Engineer: A phenylalanine on a loop sits at the heart of this site. The target is a bacterial transcriptional regulator, and the binder is a nanobody, numbered sequentially along its chain.

Target sequence: MSSTLEYIEFICNQIDEEWHPSYRKMFGDYFVYIRNKPIILVCDDVAYVKKLPCIASLMKDAESDIPFQGANEWYILDIEDRALVDEVVSALEKVSTVPLKRKRKKTP

Starting nanobody: QLQLVESGGGLVQAGGSMRLSCAASGTIIVTIMGWHRQAPGKQRELVAKISGGKATYDDSVKGRFTISRDNTKNTVYLQMNSLKVEDTAVYYCAAADLNDIIPPYWGQGTQVTVSS

This is the structural model for those sequences.
């Protein structure tokens, strides 16, 4: 099953507005963006963040799983823990980049 | 950089079959490919996706549509059988590398029209 819009909106509400949280639907699931950087992957109503060194200590007790077939393992983020979410988002945002957008040809 | 080139589509009678193809060209390795569709006045919806060799289908097309991928050509196919008028939509190919958090690339779309 895909992720629900209700759950995505709940996730965004767990994130401080100063981070400008937003989301985009992709392949029946969602990516949550923080200051235009894709940080949280939501598959089957489970929130995931990449296993990067900058959050290893923060996520020391977290479970890990693959969010979809063919993926690396990601940390499962406890979205109800607002303090943890804020620390993780802050750390990941600092090391993330705004993705290169695939440009669509603009009609002249 | 990644470009998606769709082929197939057109007009078909209900009960008929059609095959869509989408070739991804470029240097980016994608981990997921799939097809979405958008009927008039509706939101774009997932039809089928394939990643790691596993195909996933929307319930409305299970048993009628088959997605497959040729990794050597970075090409995804959608075989559509037992077509219904309700399958009428613009079909979009999509591809992404979600391991590197790269947003999906989209094709231009191809119209599929199923007449009764």
């Amino acid at each position: 099953m895909s992720s629900t819009l209700e759950y995505i909106e709940f996730i965004c509400n767990q994130i401080d507005e100063e981070w400008h949280p937003s989301y985009r639907k992709m392949f029946g699931d969602y990516f949550v963006y923080i200051r235009n950087k894709p940080i949280i992957l939501v598959c089957d109503d489970v929130a995931y963040v990449k296993k990067l060194p900058c959050i290893a200590s923060l996520m020391k007790d977290a479970e890990s799983d693959i969010p979809f077939q063919g993926a690396n393992e990601w940390y499962i983020l406890d979205i109800e823990d607002r303090a943890l979410v804020d620390e993780v988002v802050s750390a990941l945002e600092k090391v993330s980049t705004v993705p290169l957008k695939r440009k669509r040809k603009k009609t002249p | 950089q990644l470009q998606l080139v769709e082929s197939g589509g057109g007009l078909v009678q209900a009960g008929g079959s059609m095959r869509l193809s989408c070739a991804a060209s470029g240097t980016i390795i994608v981990t997921i490919m799939g097809w979405h569709r958008q009927a008039p006045g509706k939101q774009r919806e997932l039809v089928a996706k394939i990643s790691g060799g596993k195909a996933t289908y929307d319930d409305s097309v299970k048993g009628r549509f088959t997605i497959s991928r040729d990794n050597t050509k970075n090409t995804v196919y959608l075989q559509m059988n037992s077509l219904k008028v309700e399958d009428t939509a613009v079909y979009y190919c999509a591809a992404a590398d979600l391991n590197d958090i790269i947003p999906p690339y989209w094709g231009q779309g191809t119209q599929v029209t199923v007449s009764s």

How do they meet?

Analyst: That phenylalanine, target F27, is surrounded by binder I32, H36, L46, K49 and A94. CDR2 meets target F68 and Q69, while CDR3 covers target M26, F31, P38 and W74. All structures and outcomes here are computed predictions rather than measurements, and real binding may differ.

Engineer: Is the S51→Q, I101→V variant a stronger or weaker binder than the start?

Analyst: Weaker, by prediction. Binder S51 hydrogen-bonds to the backbone of target Q69, and I101 rests against target F31, P38, K50 and W74. The variant has no reliable pose to show which mutation hurts.

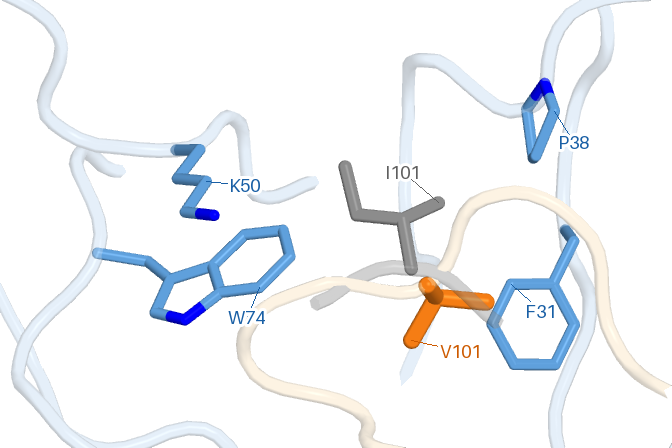
I101→V is shown with the old side chain gray, the new one orange, and target F31, P38, K50 and W74 blue. In every panel, a dashed line is a polar contact in that particular model; some don't hold up in repeat predictions, and the text doesn't count them.

Engineer: After G34→R, S51→P and P103→L, does binding go down?

Analyst: Yes, predicted binding falls sharply, and the pose becomes uncertain. Binder G34 grazes target F27, so arginine may not fit. The S51 hydroxyl also goes, as does the proline lying on target P99.

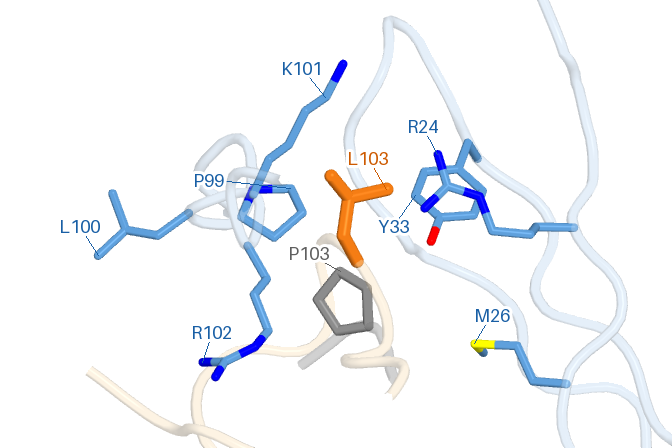
P103→L is overlaid on the earlier pose near target M26, Y33 and P99.

Engineer: Briefly: G34→T with Y105→D, and binding?

Analyst: Greatly impaired in the model, with no dependable placement. Threonine might crowd target F27, and aspartate removes a ring that lies against target R102.

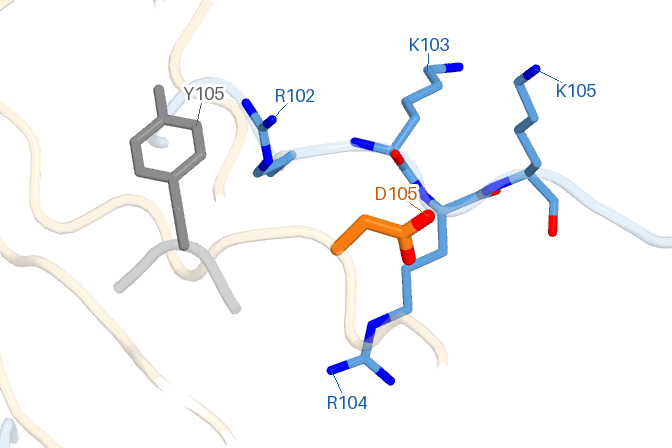
Y105→D is overlaid on the earlier pose beside target R102, K103, R104 and K105.

Engineer: Is the V30→L, D100→G variant stronger or weaker than the running best?

Analyst: Predicted stronger, so both mutations carry forward. Binder D100 only brushes target K50, whereas G100 hydrogen-bonds to it through the backbone, perhaps helped by glycine's flexibility. The pose shifts: binder T31 reaches target A71 and binder G52 bonds to target Q69, while I101 loses much of its packing. Position 30 makes no steady contact either way.

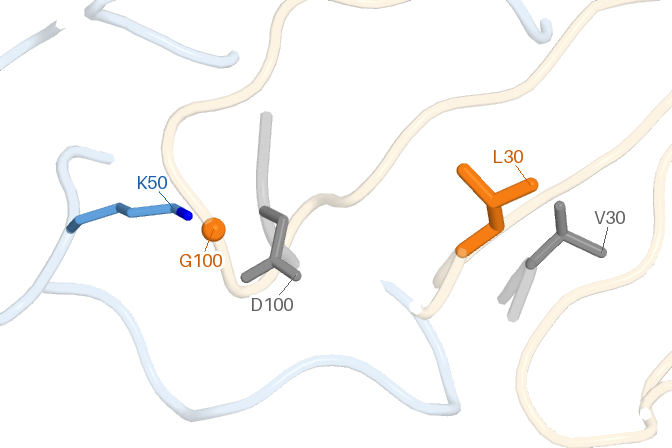
D100→G and V30→L are shown with target K50.

Engineer: Do I32→Y, A95→I and N99→E lower binding?

Analyst: Yes, steeply in the prediction, leaving no trustworthy pose. Binder I32 and A95 both border target F27, where larger side chains may clash. N99, which contacts target A71 and N72, is replaced too.

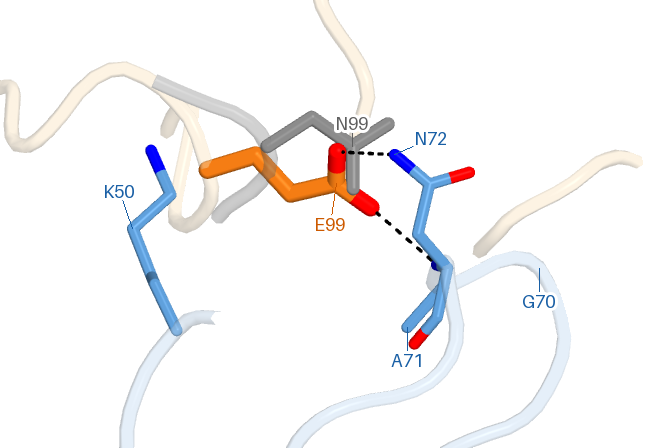
N99→E is shown with target K50, G70, A71 and N72.

Engineer: What do I101→T and P103→F do to binding?

Analyst: They improve it in the model and join the running best. Position 101 stays in light contact, while F103 spans target P38 and P99, where proline covers only P38. Binder I102 also settles onto target P38 and W74. This broader nonpolar contact may explain the gain.

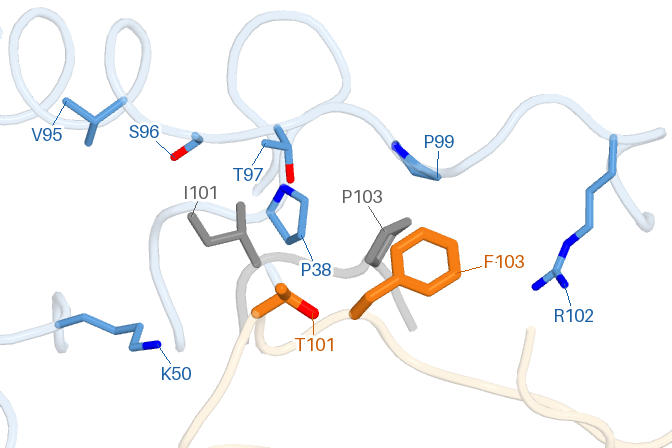
P103→F and I101→T are shown with target P38, K50, V95 and P99.

Engineer: Is the A94→F, A95→M variant stronger or weaker?

Analyst: Much weaker, as computed, and it cannot be placed with confidence. Both binder alanines lie by target F27, and their small size probably leaves room for its ring.

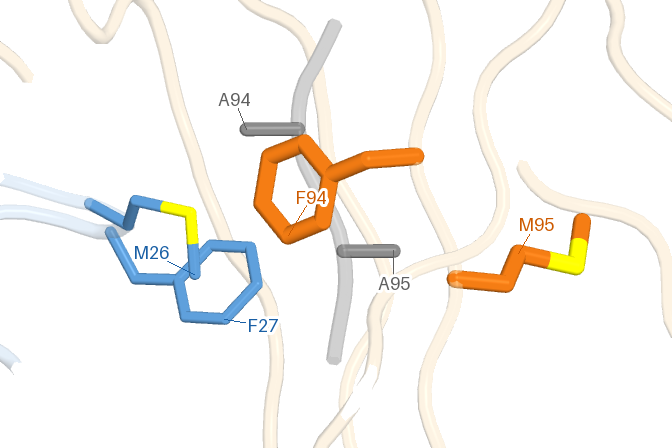
A94→F and A95→M are shown with target M26 and F27.

Engineer: After K54→L and F103→G, does binding drop?

Analyst: Yes, a large drop is predicted. L54 keeps the contact with target Q69, but glycine cannot replace the ring on target P38 and P99. Binder G100 loses its bond to target K50, and I102 leaves target W74, suggesting a loosened CDR3.

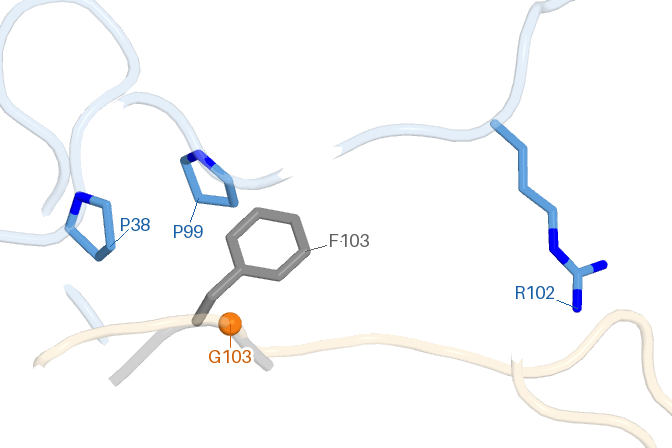
F103→G is shown with target P38, P99 and R102.

Engineer: In short, N99→K with G100→Y?

Analyst: It badly impairs predicted binding. K99 takes over the backbone bond to target K50, but the asparagine's contacts with target A71 and N72 disappear. Y100 merely skims target K50 and L52, so its bulk seems to add little.

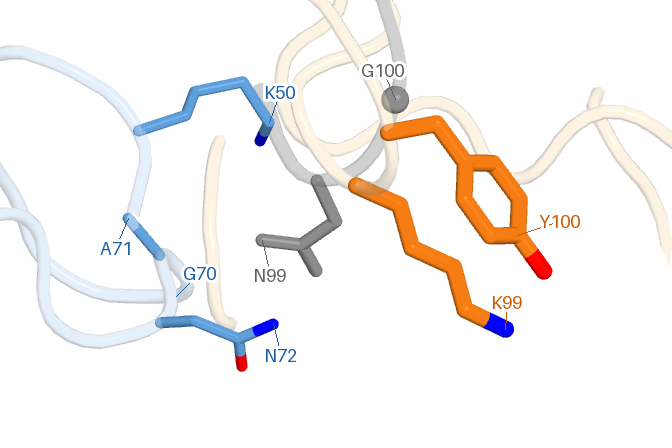
N99→K and G100→Y are shown with target K50, G70, A71 and N72.

Engineer: Is the T31→D, F103→P variant stronger or weaker than the running best?

Analyst: Weaker in the model. Binder position 31 trades target A71 for F68, and proline hardly reaches target P38. Binder I32 comes off target F68, and I102 off target P38 and W74, so lost nonpolar packing is a plausible cause.

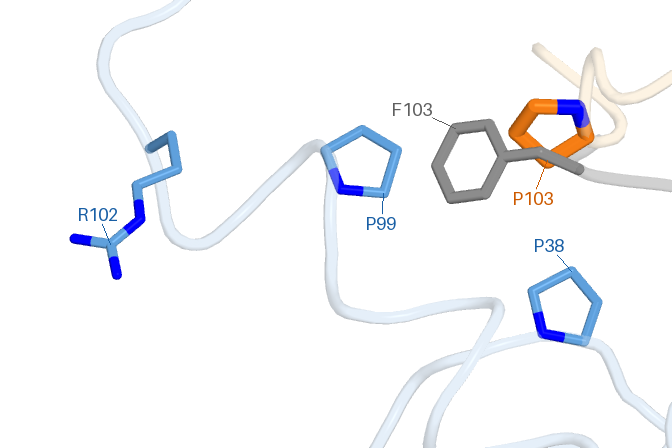
F103→P is shown with target P38, P99 and R102.

Engineer: Does binding go down with A94→K and A96→L?

Analyst: Yes, it is expected to. L96 meets target F27 and F31 more fully than alanine does, but K94 puts a charge against target F27, which may be costly. Binder H36 and G52 also lose hydrogen bonds to target F27 and Q69, respectively.

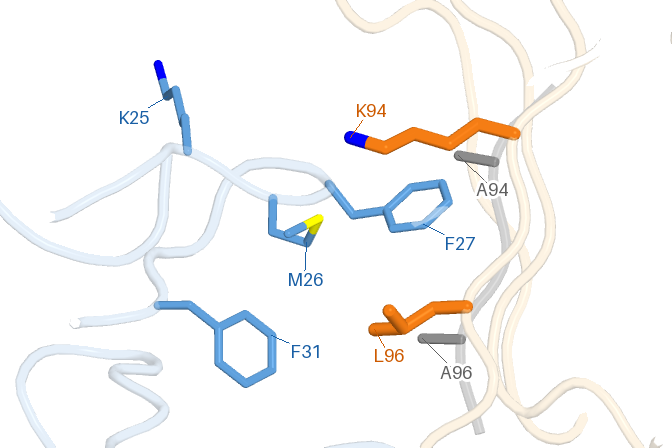
A94→K and A96→L are shown with target K25, M26, F27 and F31.

Engineer: Briefly: S51→N with N99→G, and binding?

Analyst: Heavily impaired, by prediction, with no settled pose. Binder S51 and N99 hydrogen-bond to the target backbone at Q69 and N72, and changing both may release that loop.

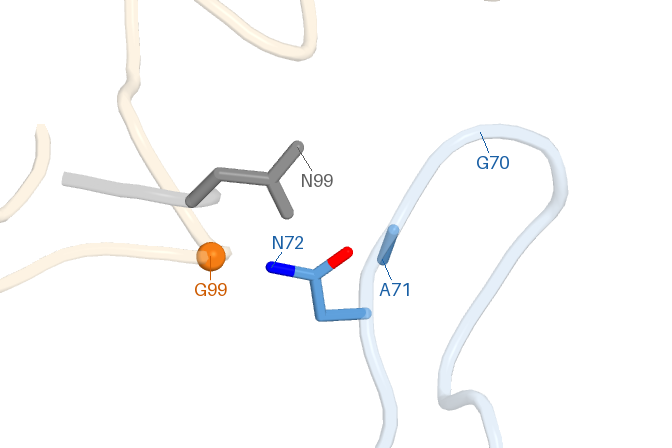
N99→G is shown with target G70, A71 and N72.

Engineer: Is the I28→S, A96→L variant stronger or weaker?

Analyst: Predicted stronger, and it becomes the running best. Where alanine only grazes the target, L96 nestles against target M26, F27 and F31, a nonpolar patch suited to leucine. CDR3 readjusts, gaining target V95 while binder N99 loses its bond to target N72. Position 28 has no steady contact, though it could act indirectly. This also points to K94 as the likelier problem in the earlier pairing.

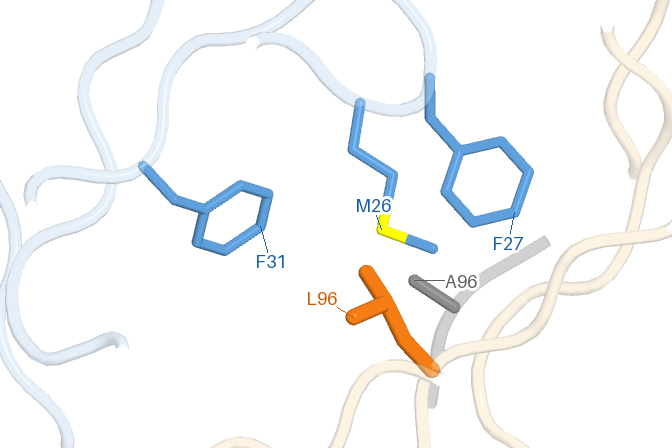
A96→L is shown with target M26, F27 and F31.

Engineer: After K54→I, A55→P and N99→G, does binding fall?

Analyst: No, predicted binding stays about level, and the running best is unchanged. I54 still lies on target Q69, position 55 has no steady contact, and position 99 now only brushes target K50 with either residue. Binder T31 leaves target F68 and G52 loses its bond to target Q69, at little apparent net cost.

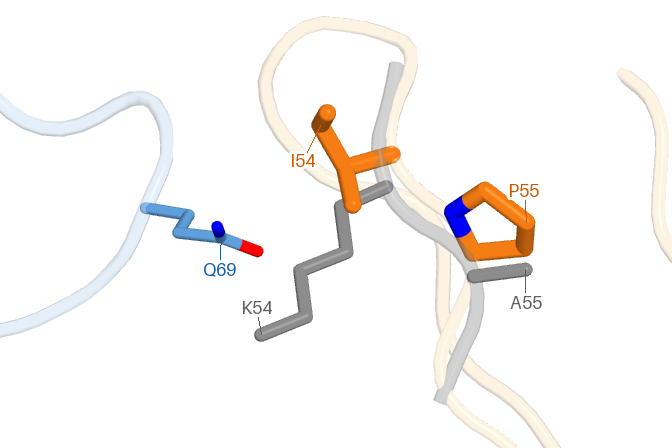
K54→I and A55→P are shown with target Q69.

Engineer: What is the effect of I29→S with A55→P?

Analyst: A severe loss of modelled binding. Neither position holds the target, so direct contacts don't explain it. Binder L96 leaves target M26 and L98 loses its bond to target K50 while finding other contacts. Perhaps I29 supports the binder's loops from within.

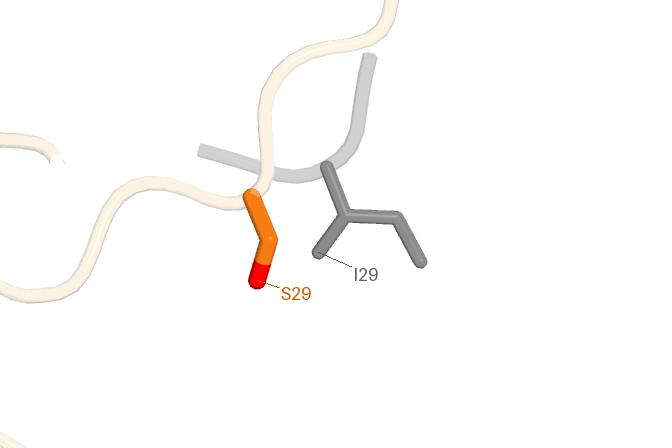
I29→S is shown with no target residue near enough to draw.

Engineer: Is the A94→R, T101→R variant stronger or weaker than the running best?

Analyst: Far weaker, by prediction, with no reliable pose. Binder A94 sits against target F27, and T101 against target V95 and S96. Long, charged side chains probably fit poorly in at least one of these places, in keeping with the loss in the variant that puts lysine at binder position 94.

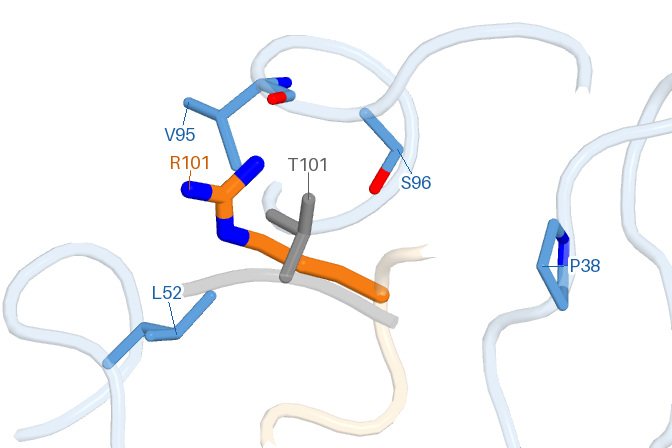
T101→R is overlaid on the earlier pose near target P38, L52, V95 and S96.

Engineer: After K54→I, N99→G and F103→S, does binding go down?

Analyst: No, predicted binding goes up instead, so all three carry forward. I54 keeps target Q69 and G99 grazes target K50. Binder F103 by now only skims target T97, so its ring may be dispensable, and serine makes no steady contact. The contacts don't account for the gain.

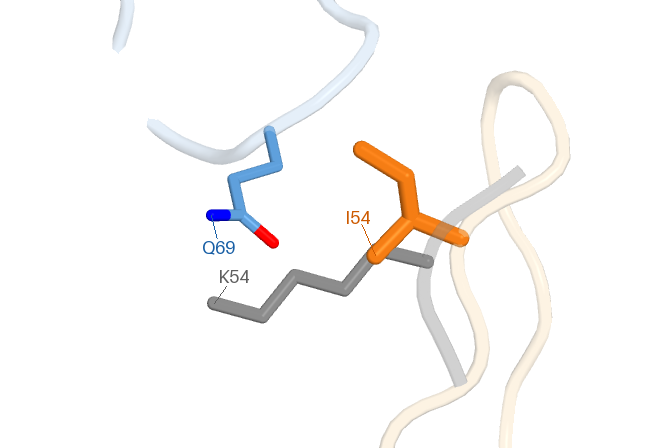
K54→I is shown with target Q69.

Engineer: Briefly: L98→D, I102→Y and Y105→W, and binding?

Analyst: Strongly impaired in the model. D98 gains hydrogen bonds to target N72 but gives up target F68 and K50. Binder I102 fits among target F31, P38, I39, K50 and W74, whereas tyrosine scarcely touches that pocket. W105 reaches target P99, apparently too little to compensate.

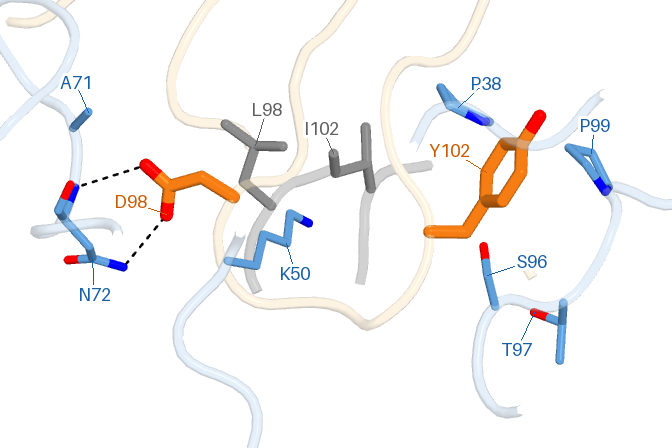
I102→Y and L98→D are shown with target P38, K50, A71 and N72.

Engineer: Which design comes out on top?

Analyst: The one with I28→S, V30→L, K54→I, A96→L, N99→G, D100→G, I101→T and P103→S, predicted to bind far better than the start and with a confidently modelled interface.

Final sequence: QLQLVESGGGLVQAGGSMRLSCAASGTSILTIMGWHRQAPGKQRELVAKISGGIATYDDSVKGRFTISRDNTKNTVYLQMNSLKVEDTAVYYCAALDLGGTISPYWGQGTQVTVSS

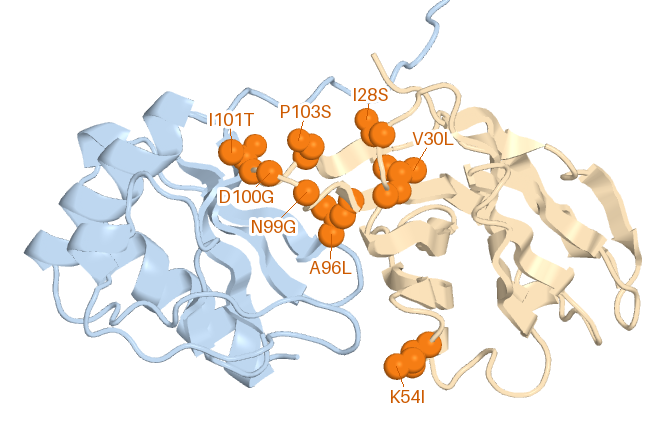
The final complex shows the target in pale blue, the binder in pale orange, and side chains that differ from the start as orange spheres.

Engineer: What does this target want from a binder?

Analyst: The predictions favor enclosing target F27 with binder I32, H36, L46, K49 and A94, with H36 and K49 hydrogen-bonding to its backbone. They favor aliphatic side chains at binder 96, 98 and 102 to cover target M26, F31, P38, F68 and W74. Serine at binder 51 bonds to target Q69, and the backbones of binder L98 and G100 hold target K50. Because the mutations come in groups, individual blame is uncertain, but the predictions argue against bulk at binder 34, 94 and 95, charge at 94 and 98, and replacing I29 with serine or I102 with tyrosine.